User: The target is a cyclic nucleotide-binding domain-containing protein from bacteria, and the binder is a nanobody, with each chain numbered sequentially.
Target sequence: DDKVAFLSAHPIFREIDRDALTQLCQYAKTRKFRKGAVVFSKGDPGDRLLLVMSGTVKIGVSAASGRSTIFNLVAAGALFGEIAFLDGSARTADAVANTACEILTFDKRDFLPFMQSQPVLLMKFIELLCQRLRWV
Starting nanobody sequence: QVQLVESGGGLVQAGGSLRLSCAASGYPSESYTTGWYRQAPGKERELVAGILGALNRPYYADSVKGRFTISRDNAKNTVYLQMNSLKPEDTAVYYCAAINIFVGRNFYWGQGTQVTVSS

Co-folded model of the target and the binder:
């Protein structure tokens, strides 16, 4: 399974037992987006965590005029959508495919119990959040 | 600080081959995705190929699959793009780009190298 191979070598997930990753991947969905497609919009429910498998995604906001402000770019290997996912809030920005991309999505209902059962994953998420806080 | 220097561009006949190199400094491969992008006159910059350093996992635009191969030499901190069966529509400036997979923000870009494929 391409999803299991991807996660088993990924820096955040690679310390998790392969049998556990196989179970997680049963809940994961791969979505393909063309350049310019909206992955999610500001205000949407934060009910999914996203992982870029290929391509790039712009994180930002668009004005009514059509102008946009880019807050961040994420590429293959990057997790995103984590803020609304973790704190239960609405999405704080738009996510738009910057290139054609493949994105692995995890529903909160499946991923959160999995993460709670895997203390090493919790620690990796904390480390990720710390890195992002220091960067801001 | 991350620095990227491309080389290997040039003029080649259709059906020919070129190998682009992107010499990098200041980035650990595990934390970055590195890729090749191209921009033809009058067109937007587009992804050609990328490689996720931690996984050594390549990915390609549909237009180049089977013809181009991206690879990485960790000892030289260099990413290569082997371009075979070149077509005139591959003519573009080719840019190396790298981005941190944990933090994101913006790509670091090289200066670009011109590839011209004559028919």
């Amino acid at each position: 399974d391409d999803k299991v191979a991807f996660l088993s070598a990924h820096p955040i997930f690679r310390e998790i037992d392969r049998d556990a990753l196989t179970q997680l991947c049963q809940y994961a969905k791969t979505r393909k987006f063309r350049k310019g497609a909206v992955v999610f919009s500001k205000g949407d429910p934060g009910d999914r965590l996203l992982l870029v498998m290929s391509g790039t995604v712009k994180i930002g906001v668009s004005a009514a005029s059509g102008r946009s402000t880019i807050f961040n770019l994420v590429a293959a290997g990057a997790l995103f959508g984590e803020i609304a996912f973790l704190d239960g809030s609405a999405r704080t920005a738009d996510a738009v495919a910057n290139t054609a991309c493949e994105i692995l999505t995890f529903d909160k209902r499946d991923f959160l119990p999995f993460m709670q059962s895997q203390p090493v994953l919790l620690m990796k998420f904390i480390e990720l959040l710390c890195q992002r806080l220091r960067w801001v | 600080q991350v620095q990227l220097v491309e080389s290997g561009g040039g003029l080649v006949q259709a059906g020919g081959s070129l190998r682009l190199s992107c010499a990098a400094s200041g980035y650990p491969s595990e934390s970055y995705t590195t890729g090749w992008y191209r921009q033809a006159p009058g067109k937007e910059r587009e992804l050609v190929a990328g490689i996720l350093g931690a996984l050594n996992r390549p990915y390609y635009a549909d237009s180049v699959k089977g013809r181009f191969t991206i690879s990485r030499d960790n000892a030289k901190n260099t990413v290569y793009l082997q371009m075979n069966s070149l077509k005139p529509e591959d003519t573009a400036v080719y840019y190396c780009a790298a981005i941190n997979i944990f933090v994101g923000r913006n790509f670091y870009w090289g200066q670009g190298t011109q590839v011209t494929v004559s028919s």

Expert: All poses and outcomes here are computed, not measured: a change in binding means a change in how a structure prediction model rates the interface.

User: Round 1 starts from that sequence. Briefly: I101V plus G104P, and predicted binding?

Expert: Impairs it, by a wide predicted margin. Both positions are in CDR3. In the starting design, the binder's Ile101 rests against the target's Pro11 and Gly77, while its Gly104 just grazes Asn72 and Leu73. With both mutations the model finds no placement it trusts, so there are no new contacts to read. This round can't say which mutation is to blame. The start remains the working design.

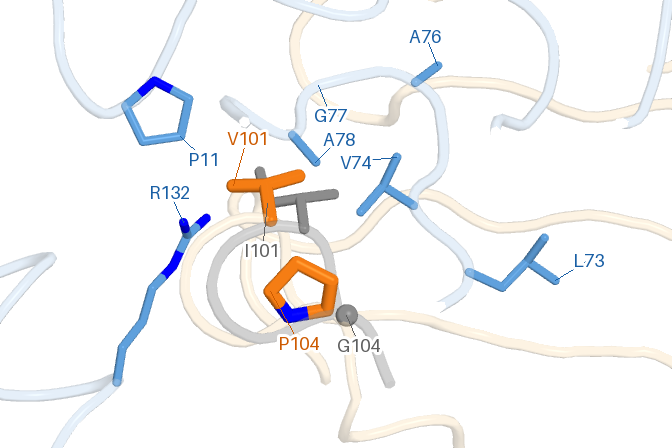
Close-up of I101V and G104P, with the old side chains gray, the new ones orange and target residues, among them Pro11, Leu73, Gly77 and Ala78, blue. The close-ups each come from a single predicted structure, whose polar contacts are dashed; some don't hold up in repeat predictions, and the text doesn't count them.

User: Round 2 takes G104P by itself. How does that variant fare against the target compared with the working design?

Expert: It is predicted to fare better. Gly104 has no side chain and only grazes the target; Pro104 lies against the target's Asn72, Val74 and Arg132. Elsewhere, the backbone of the binder's Arg45 gains a hydrogen bond to Lys35, Ile99 reaches Ala75 and Ile101 reaches Ala78. Proline probably helps by putting nonpolar surface where there was none. Suspicion for round 1 now shifts to I101V, or to the pairing. G104P joins the working design.

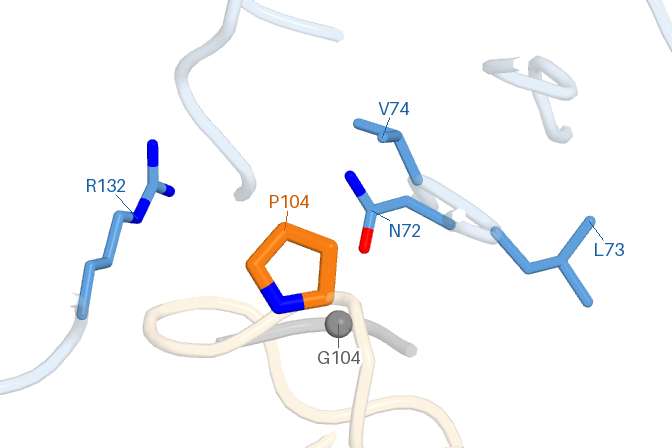
Close-up of G104P beside the target's Asn72, Leu73, Val74 and Arg132.

User: Round 3 is Y59F, in CDR2. For binding to the target, is it an upgrade or a downgrade?

Expert: Neither; the model predicts a sideways move. The binder's Tyr59 sits against the target's Ser54, Gly55 and Ala76, and Phe59 touches the same three. The two side chains differ only by a hydroxyl group, which seems to matter little here. The mutation isn't adopted, so the working design keeps Tyr59.

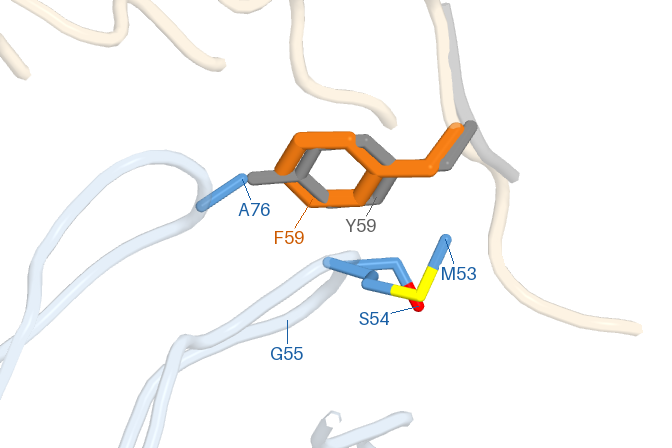
Close-up of Y59F beside the target's Met53, Ser54, Gly55 and Ala76.

User: Round 4 combines T33F, R57S, Y59F and F102L. Does the set strengthen the binding?

Expert: No, predicted binding gets much weaker, and the model loses its hold on the pose. Before the change, the side chain of the binder's Thr33, in CDR1, hydrogen-bonds to the backbone of the target's Ala76 and touches Ala75. Arg57, in CDR2, forms a salt bridge with Asp2, hydrogen-bonds to the backbone of Met53 and covers Phe6. Phe102, in CDR3, nestles among Pro11, Ile12 and Leu128, and its backbone bonds to Arg132. Y59F was neutral alone, so the other three are likelier culprits, but they can't be separated. One plausible cost is that serine has no charge to offer Asp2. The working design is unchanged.

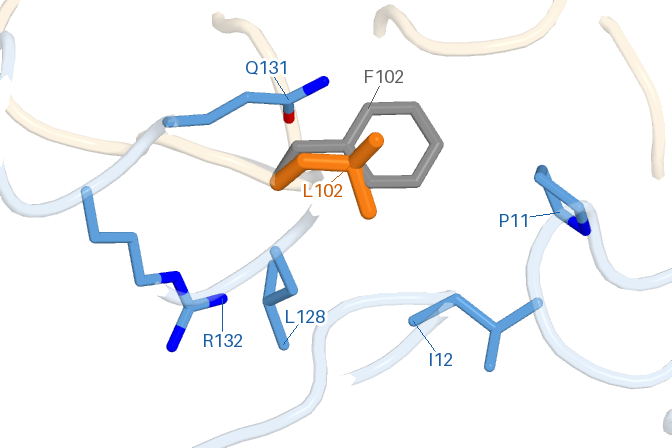
Close-up of F102L beside the target's Pro11, Ile12, Leu128, Gln131 and Arg132.

User: Round 5 has L55M, R57G and N106D. Your verdict: a help, a hindrance, or neither?

Expert: A hindrance, and a large one by prediction. In the working design, the binder's Leu55 covers the target's Phe6 and Ala9, Arg57 holds Asp2 as before, and Asn106, in CDR3, merely brushes Trp135. The variant has no dependable pose. Glycine, like serine in round 4, can't pair with Asp2's charge, which may be part of the cost, though the three mutations share the result. None is kept.

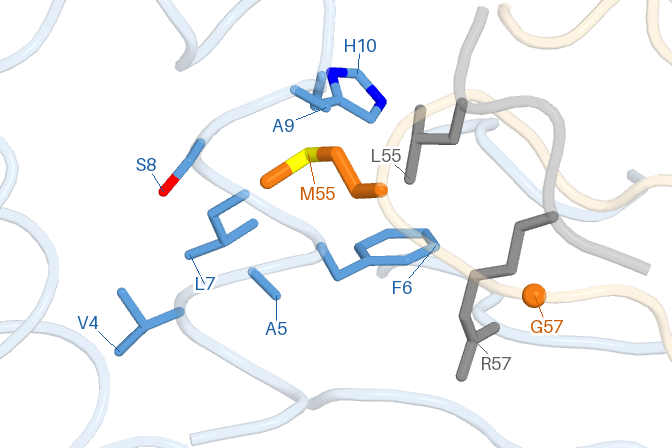
Close-up of L55M and R57G, laid onto the earlier design's pose, near the target's Phe6, Ala9 and His10.

User: Round 6 brings Y59F, I101V, P104F and F107Y. Briefly, what happens to predicted binding?

Expert: The set impairs it severely in the model, again with no pose to rely on. Beforehand, the binder's Ile101 touches the target's Pro11, Gly77 and Ala78; Pro104 touches Asn72, Val74 and Arg132; Phe107, also in CDR3, covers Leu73; and Tyr59 keeps its usual contacts. Phenylalanine is much bulkier than proline, so P104F may crowd its site, but I101V is present too, as it was in round 1. The blame stays shared, and the working design stays put.

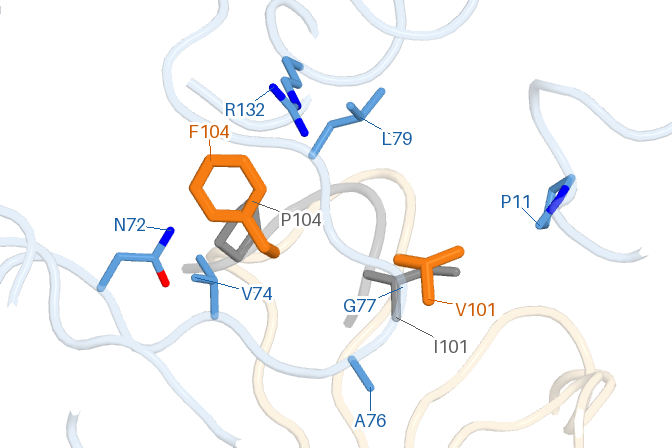
Close-up of P104F and I101V near the target's Pro11, Asn72, Val74, Gly77 and Arg132.

User: Round 7 is Y59L alone. How does it fare next to the working design?

Expert: Far worse, the model predicts. Tyr59 lay against the target's Ser54, Gly55 and Ala76; with Leu59, no convincing placement remains. Since this is a single mutation, the loss belongs to it. The contacts show what tyrosine was touching, but not why leucine should cost so much when phenylalanine cost nothing. Tyr59 stays.

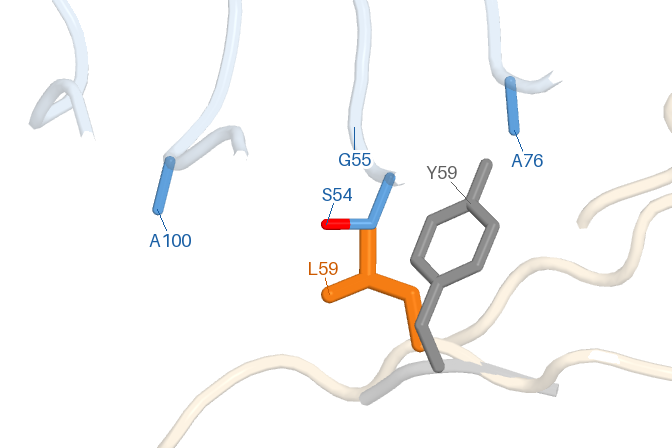
Close-up of Y59L beside the target's Ser54, Gly55, Ala76 and Ala100.

User: Round 8 pairs L55N with Y59S, both in CDR2. An upgrade or a downgrade?

Expert: An upgrade, by prediction. Yet the contacts thin out: Asn55 only skims the target's Phe6 and Ala9, where Leu55 sat firmly, and Ser59 grazes Ser54 alone. The hydrogen bond from Arg45's backbone to Lys35 also disappears. Nothing in the contacts explains the gain, and the two mutations share the credit. The result does show that position 59 can do without a ring, at least alongside Asn55. Both mutations enter the working design.

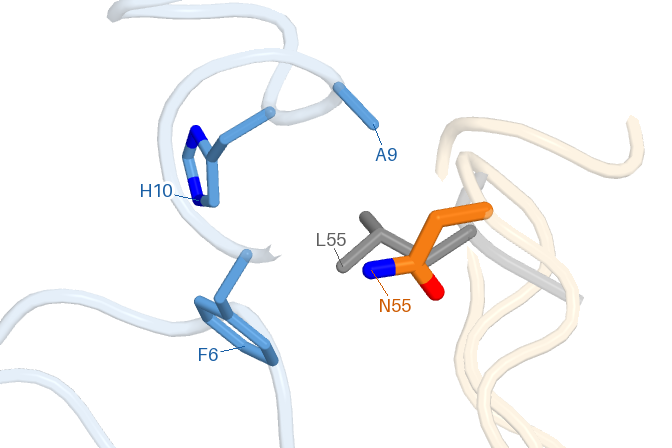
Close-up of L55N beside the target's Phe6, Ala9 and His10.

User: Round 9 tries I101V with N106K. Does this strengthen the binding?

Expert: No, it is predicted to become much weaker, though this time the contacts can still be read. The binder's Val101 keeps the target's Pro11 and Gly77 but loses Ala78, perhaps because valine is shorter than isoleucine. Lys106 lies on Trp135, just as Asn106 did. Arg57 gains a contact with Met53, while Thr33 lets go of Ala75, and Ile99 of both Leu73 and Ala75. The pair isn't separated here, and neither mutation is carried forward.

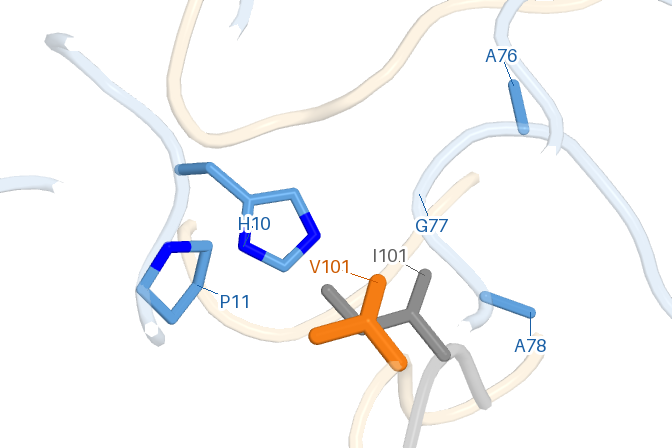
Close-up of I101V beside the target's His10, Pro11, Ala76, Gly77 and Ala78.

User: Round 10 combines E30G, I99S and R105G. Help, hindrance, or neither?

Expert: A hindrance, plain but not drastic in the prediction. The binder's Glu30, in CDR1, had a salt bridge with the target's Arg14; Gly30 only grazes Gln131, having no charge to pair. Ile99 covered Leu73 and Ala75, whereas Ser99 just brushes Ala75. Arg105 gives up Trp135, and Gly105 instead forms a backbone-to-backbone hydrogen bond with Leu73. Thr33 also loses its bond to Ala76. New contacts from Ser31 to Pro11, Asn55 to Phe6's backbone and Phe107 to Ala75 don't make up the difference. The three mutations share the blame, and the working design stands.

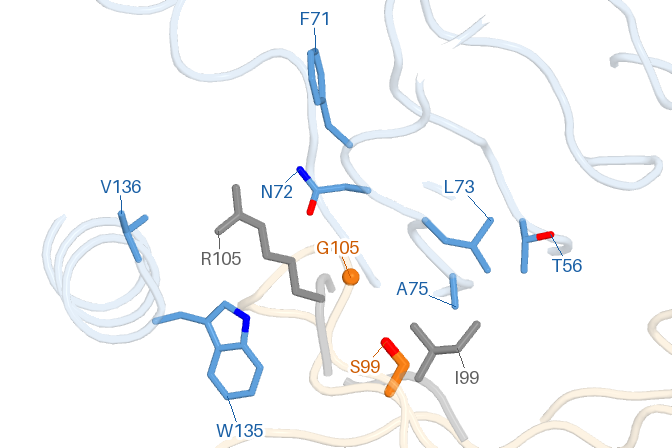
Close-up of R105G and I99S near the target's Asn72, Leu73, Ala75 and Trp135.

User: Round 11 is A54P, S59R, I99V and I101V. Briefly, the effect on predicted binding?

Expert: It impairs it heavily, and the modelled pose is lost. The binder's Ala54, in CDR2, had touched the target's Pro11; Ser59 grazed Ser54; Ile99 covered Leu73 and Ala75; and Ile101 covered Pro11, Gly77 and Ala78. Two isoleucines shrink to valine, which may leave the nonpolar strand residues less well covered, but proline and arginine arrive at the same time. No single cause can be named, and nothing is kept.

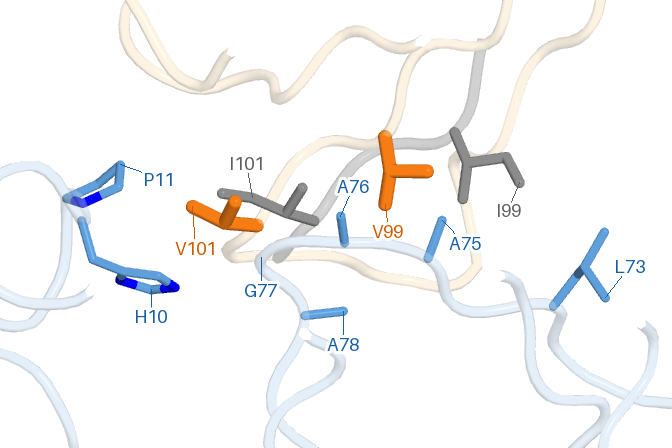
Close-up of I101V and I99V near the target's Pro11, Leu73, Ala75, Gly77 and Ala78.

User: Round 12 has E30Q, T33N, L52F and V103I. How does it compare with the working design?

Expert: It is expected to fare far worse, with no trustworthy pose. What was at stake: the binder's Glu30 paired with the target's Arg14; Thr33 touched Ala75 and Ala76 and bonded to Ala76's backbone; Leu52, in CDR2, covered Phe6, Ala76 and Gly77; and Val103, in CDR3, covered Gln131 and Trp135. Glutamine is close to glutamate in size but uncharged, so the salt bridge can't survive, one likely cost among several. The working design is as before.

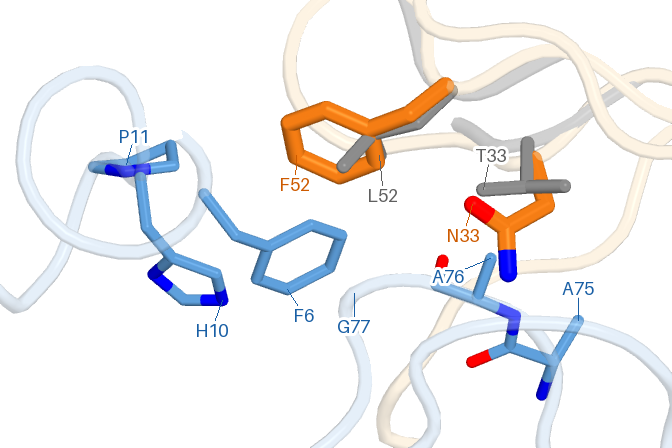
Close-up of L52F and T33N, laid onto the earlier design's pose, near the target's Phe6, Ala75, Ala76 and Gly77.

User: Round 13 is T33G alone. Upgrade or downgrade?

Expert: A downgrade, and a steep one in the model. The binder's Thr33 touches the target's Ala75 and Ala76, and its side chain hydrogen-bonds to Ala76's backbone. Glycine has no side chain to do either, which probably explains why the pose dissolves. Here the mutation stands alone, so the loss is its own. Thr33 stays.

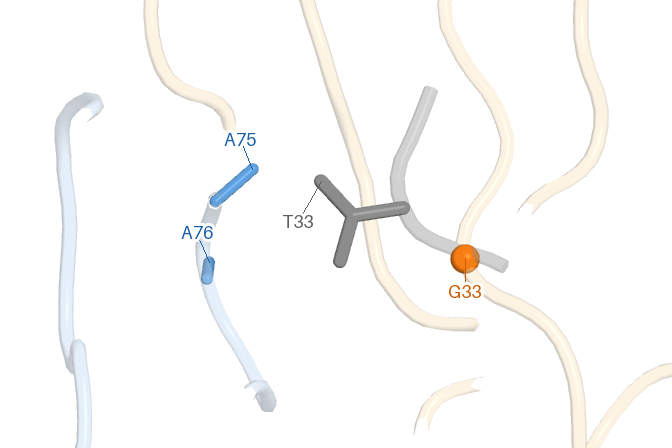
Close-up of T33G beside the target's Ala75 and Ala76.

User: Round 14 is N55V. Does it strengthen the binding?

Expert: No, predicted binding stays about the same. Val55 sits more fully on the target's Phe6 and Ala9 than Asn55 does. Arg57 also reaches Met53, and Arg105's side chain gains a hydrogen bond to Trp135's backbone. These extra contacts bring no clear benefit, so position 55 looks forgiving. The working design keeps Asn55.

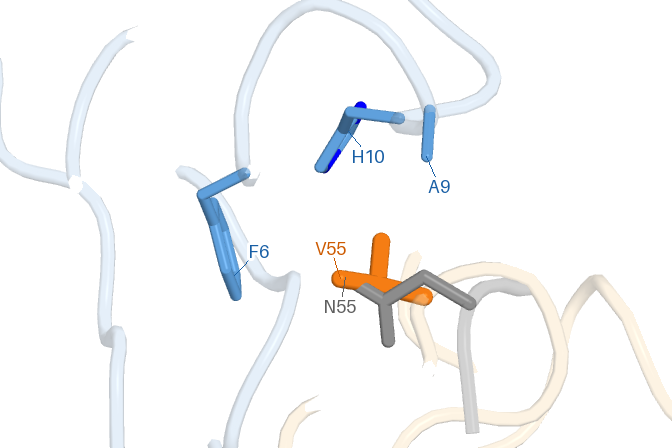
Close-up of N55V beside the target's Phe6, Ala9 and His10.

User: Round 15 puts R105G, N106K and F107Y together in CDR3. Your verdict?

Expert: A help, the model predicts. Arg105 had lain on the target's Trp135; Gly105 swaps that for a backbone hydrogen bond to Asn72. Lys106 still covers Trp135 and Tyr107 still covers Leu73, as their predecessors did. The backbones of Arg45 and Pro104 gain hydrogen bonds to Lys35 and Leu73, and Ile99 reaches Val74. The added backbone bonds may account for some of the gain, but the three mutations share the credit. Each had appeared earlier in a set that did poorly, so none is ruinous in every setting. All three are carried forward.

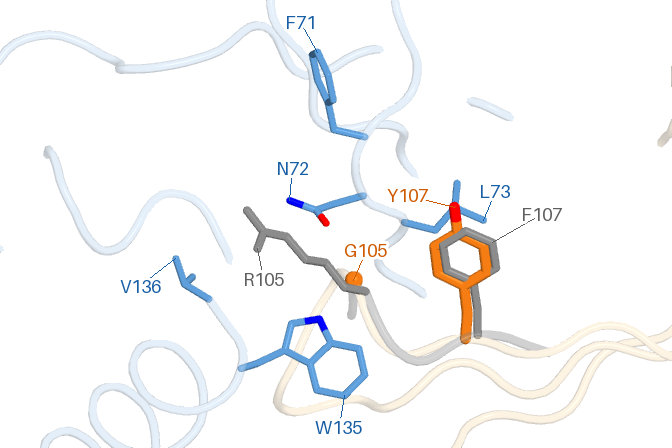
Close-up of R105G and F107Y near the target's Asn72, Leu73 and Trp135.

User: Round 16 is L52I, N55V, S59Y and V103I. Briefly, the effect on predicted binding?

Expert: It improves it, according to the model. Ile52 holds the same target residues as Leu52: Phe6, Ala76 and Gly77. Val55 covers Phe6, Ala9 and His10, and the returning Tyr59 again meets Ser54, Gly55 and Ala76. Ile103 keeps Gln131 and Trp135. Small contacts fade elsewhere: Thr33 with Ala76, Leu47 with Gly55 and Ile99 with Val74. The larger side chains at 55 and 59 cover more of the target, a likely contributor, but the credit belongs to the set. All four enter the working design.

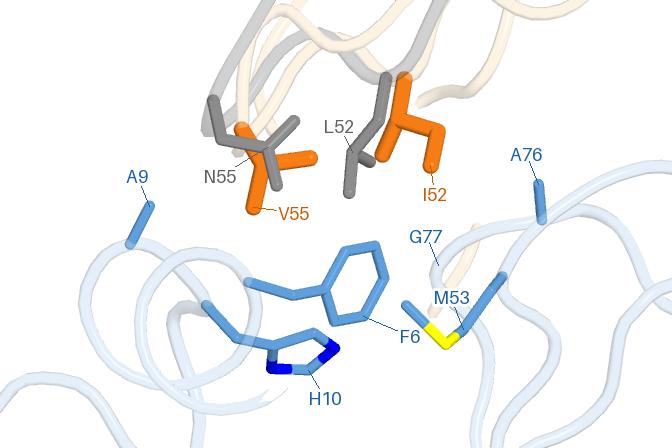
Close-up of L52I and N55V near the target's Phe6, Ala9, His10, Ala76 and Gly77.

User: Round 17 has T33H, I103T and G105L. How does it fare against the working design?

Expert: Much worse, by prediction, with no reliable pose. The binder's Thr33 had touched the target's Ala75 and bonded to Ala76's backbone, Ile103 had covered Gln131 and Trp135, and Gly105 had skimmed Asn72 and Trp135. Threonine is smaller and more polar than isoleucine, so I103T may weaken the cover over Trp135. The round doesn't separate the three, and none is adopted.

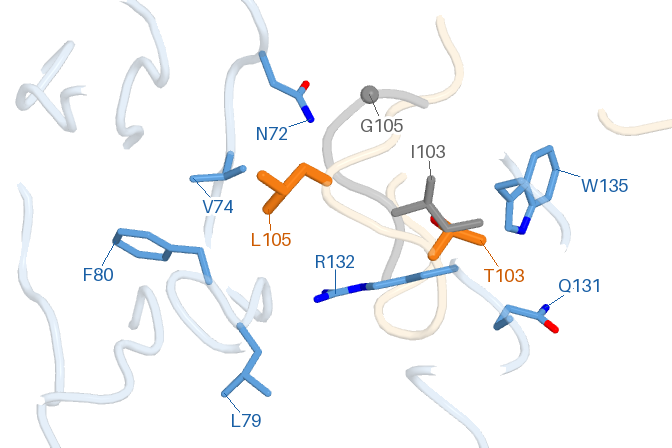
Close-up of I103T and G105L near the target's Asn72, Gln131, Arg132 and Trp135.

User: Round 18 is I101V with nothing else. Upgrade or downgrade?

Expert: A downgrade, clear though not extreme in the prediction. Ile101 touches the target's Gly77 and Ala78; Val101 keeps only Gly77, plausibly because it is shorter. Thr33 loses Ala75, Glu44 its salt bridge with Lys35, and Arg45's backbone its bond to Lys35. Arg57 gains a salt bridge with Glu102 and a contact with Met53, and Pro104 gains Ala78, but these don't compensate. This isolates a cost for I101V, in keeping with the four earlier sets that contained it. Ile101 stays.

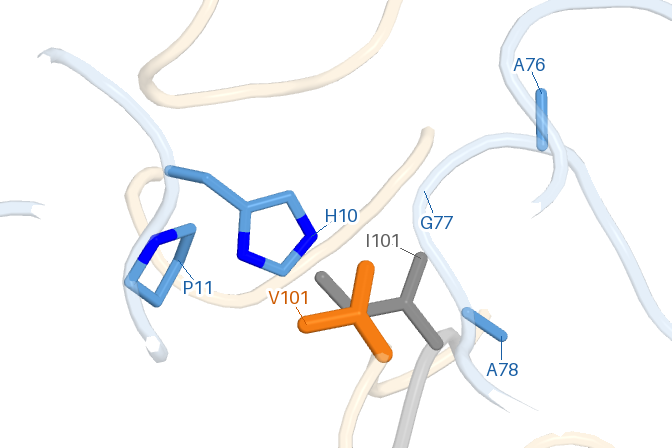
Close-up of I101V beside the target's His10, Pro11, Ala76, Gly77 and Ala78.

User: Which design is best overall?

Expert: The working design set in round 16, predicted to bind far better than the start. It carries L52I, L55V, V103I, G104P, R105G, N106K and F107Y.
Best nanobody sequence: QVQLVESGGGLVQAGGSLRLSCAASGYPSESYTTGWYRQAPGKERELVAGIIGAVNRPYYADSVKGRFTISRDNAKNTVYLQMNSLKPEDTAVYYCAAINIFIPGKYYWGQGTQVTVSS

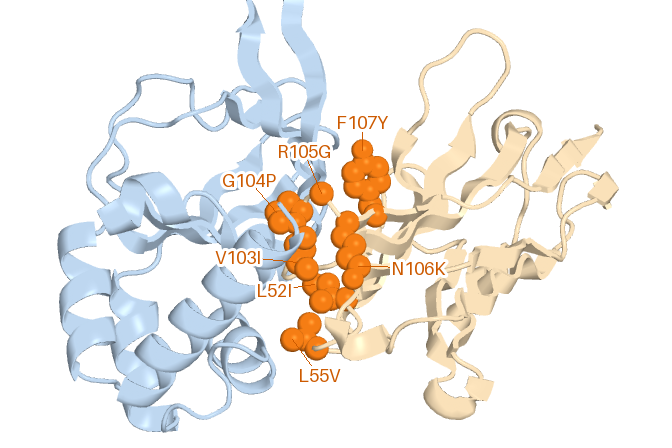
The whole complex, with the target pale blue, the nanobody pale orange and the side chains that differ from the start shown as orange spheres.

User: So what does this target want from a binder?

Expert: The predictions favor a nonpolar CDR3 surface, a few polar anchors around it, and caution about changing several anchors at once.

The best-supported lessons come from single mutations. Position 33 wants threonine, small and able to hydrogen-bond to the target's Ala76 backbone: glycine alone is ruinous, and phenylalanine, asparagine and histidine appear only in failing sets. Position 101 wants isoleucine against Gly77 and Ala78; valine falls short. Position 104 gains from proline beside Asn72, Val74 and Arg132.

Position 59 suits tyrosine or phenylalanine. Serine was tolerated in one set, but leucine is one to avoid, for reasons the contacts don't reveal. Position 55 is forgiving, with asparagine and valine rated alike.

Other lessons are less certain, because the mutations came in groups. Keep charge at Glu30 for Arg14 and at Arg57 for Asp2; every set that removed either did worse. Keep Phe102 among Pro11, Ile12 and Leu128, and Ile99 on Leu73 and Ala75. Isoleucine works at 52 and 103, where phenylalanine and threonine, respectively, appeared only in failing sets. Gly105, Lys106 and Tyr107 succeeded as a trio, so their separate worth is unknown.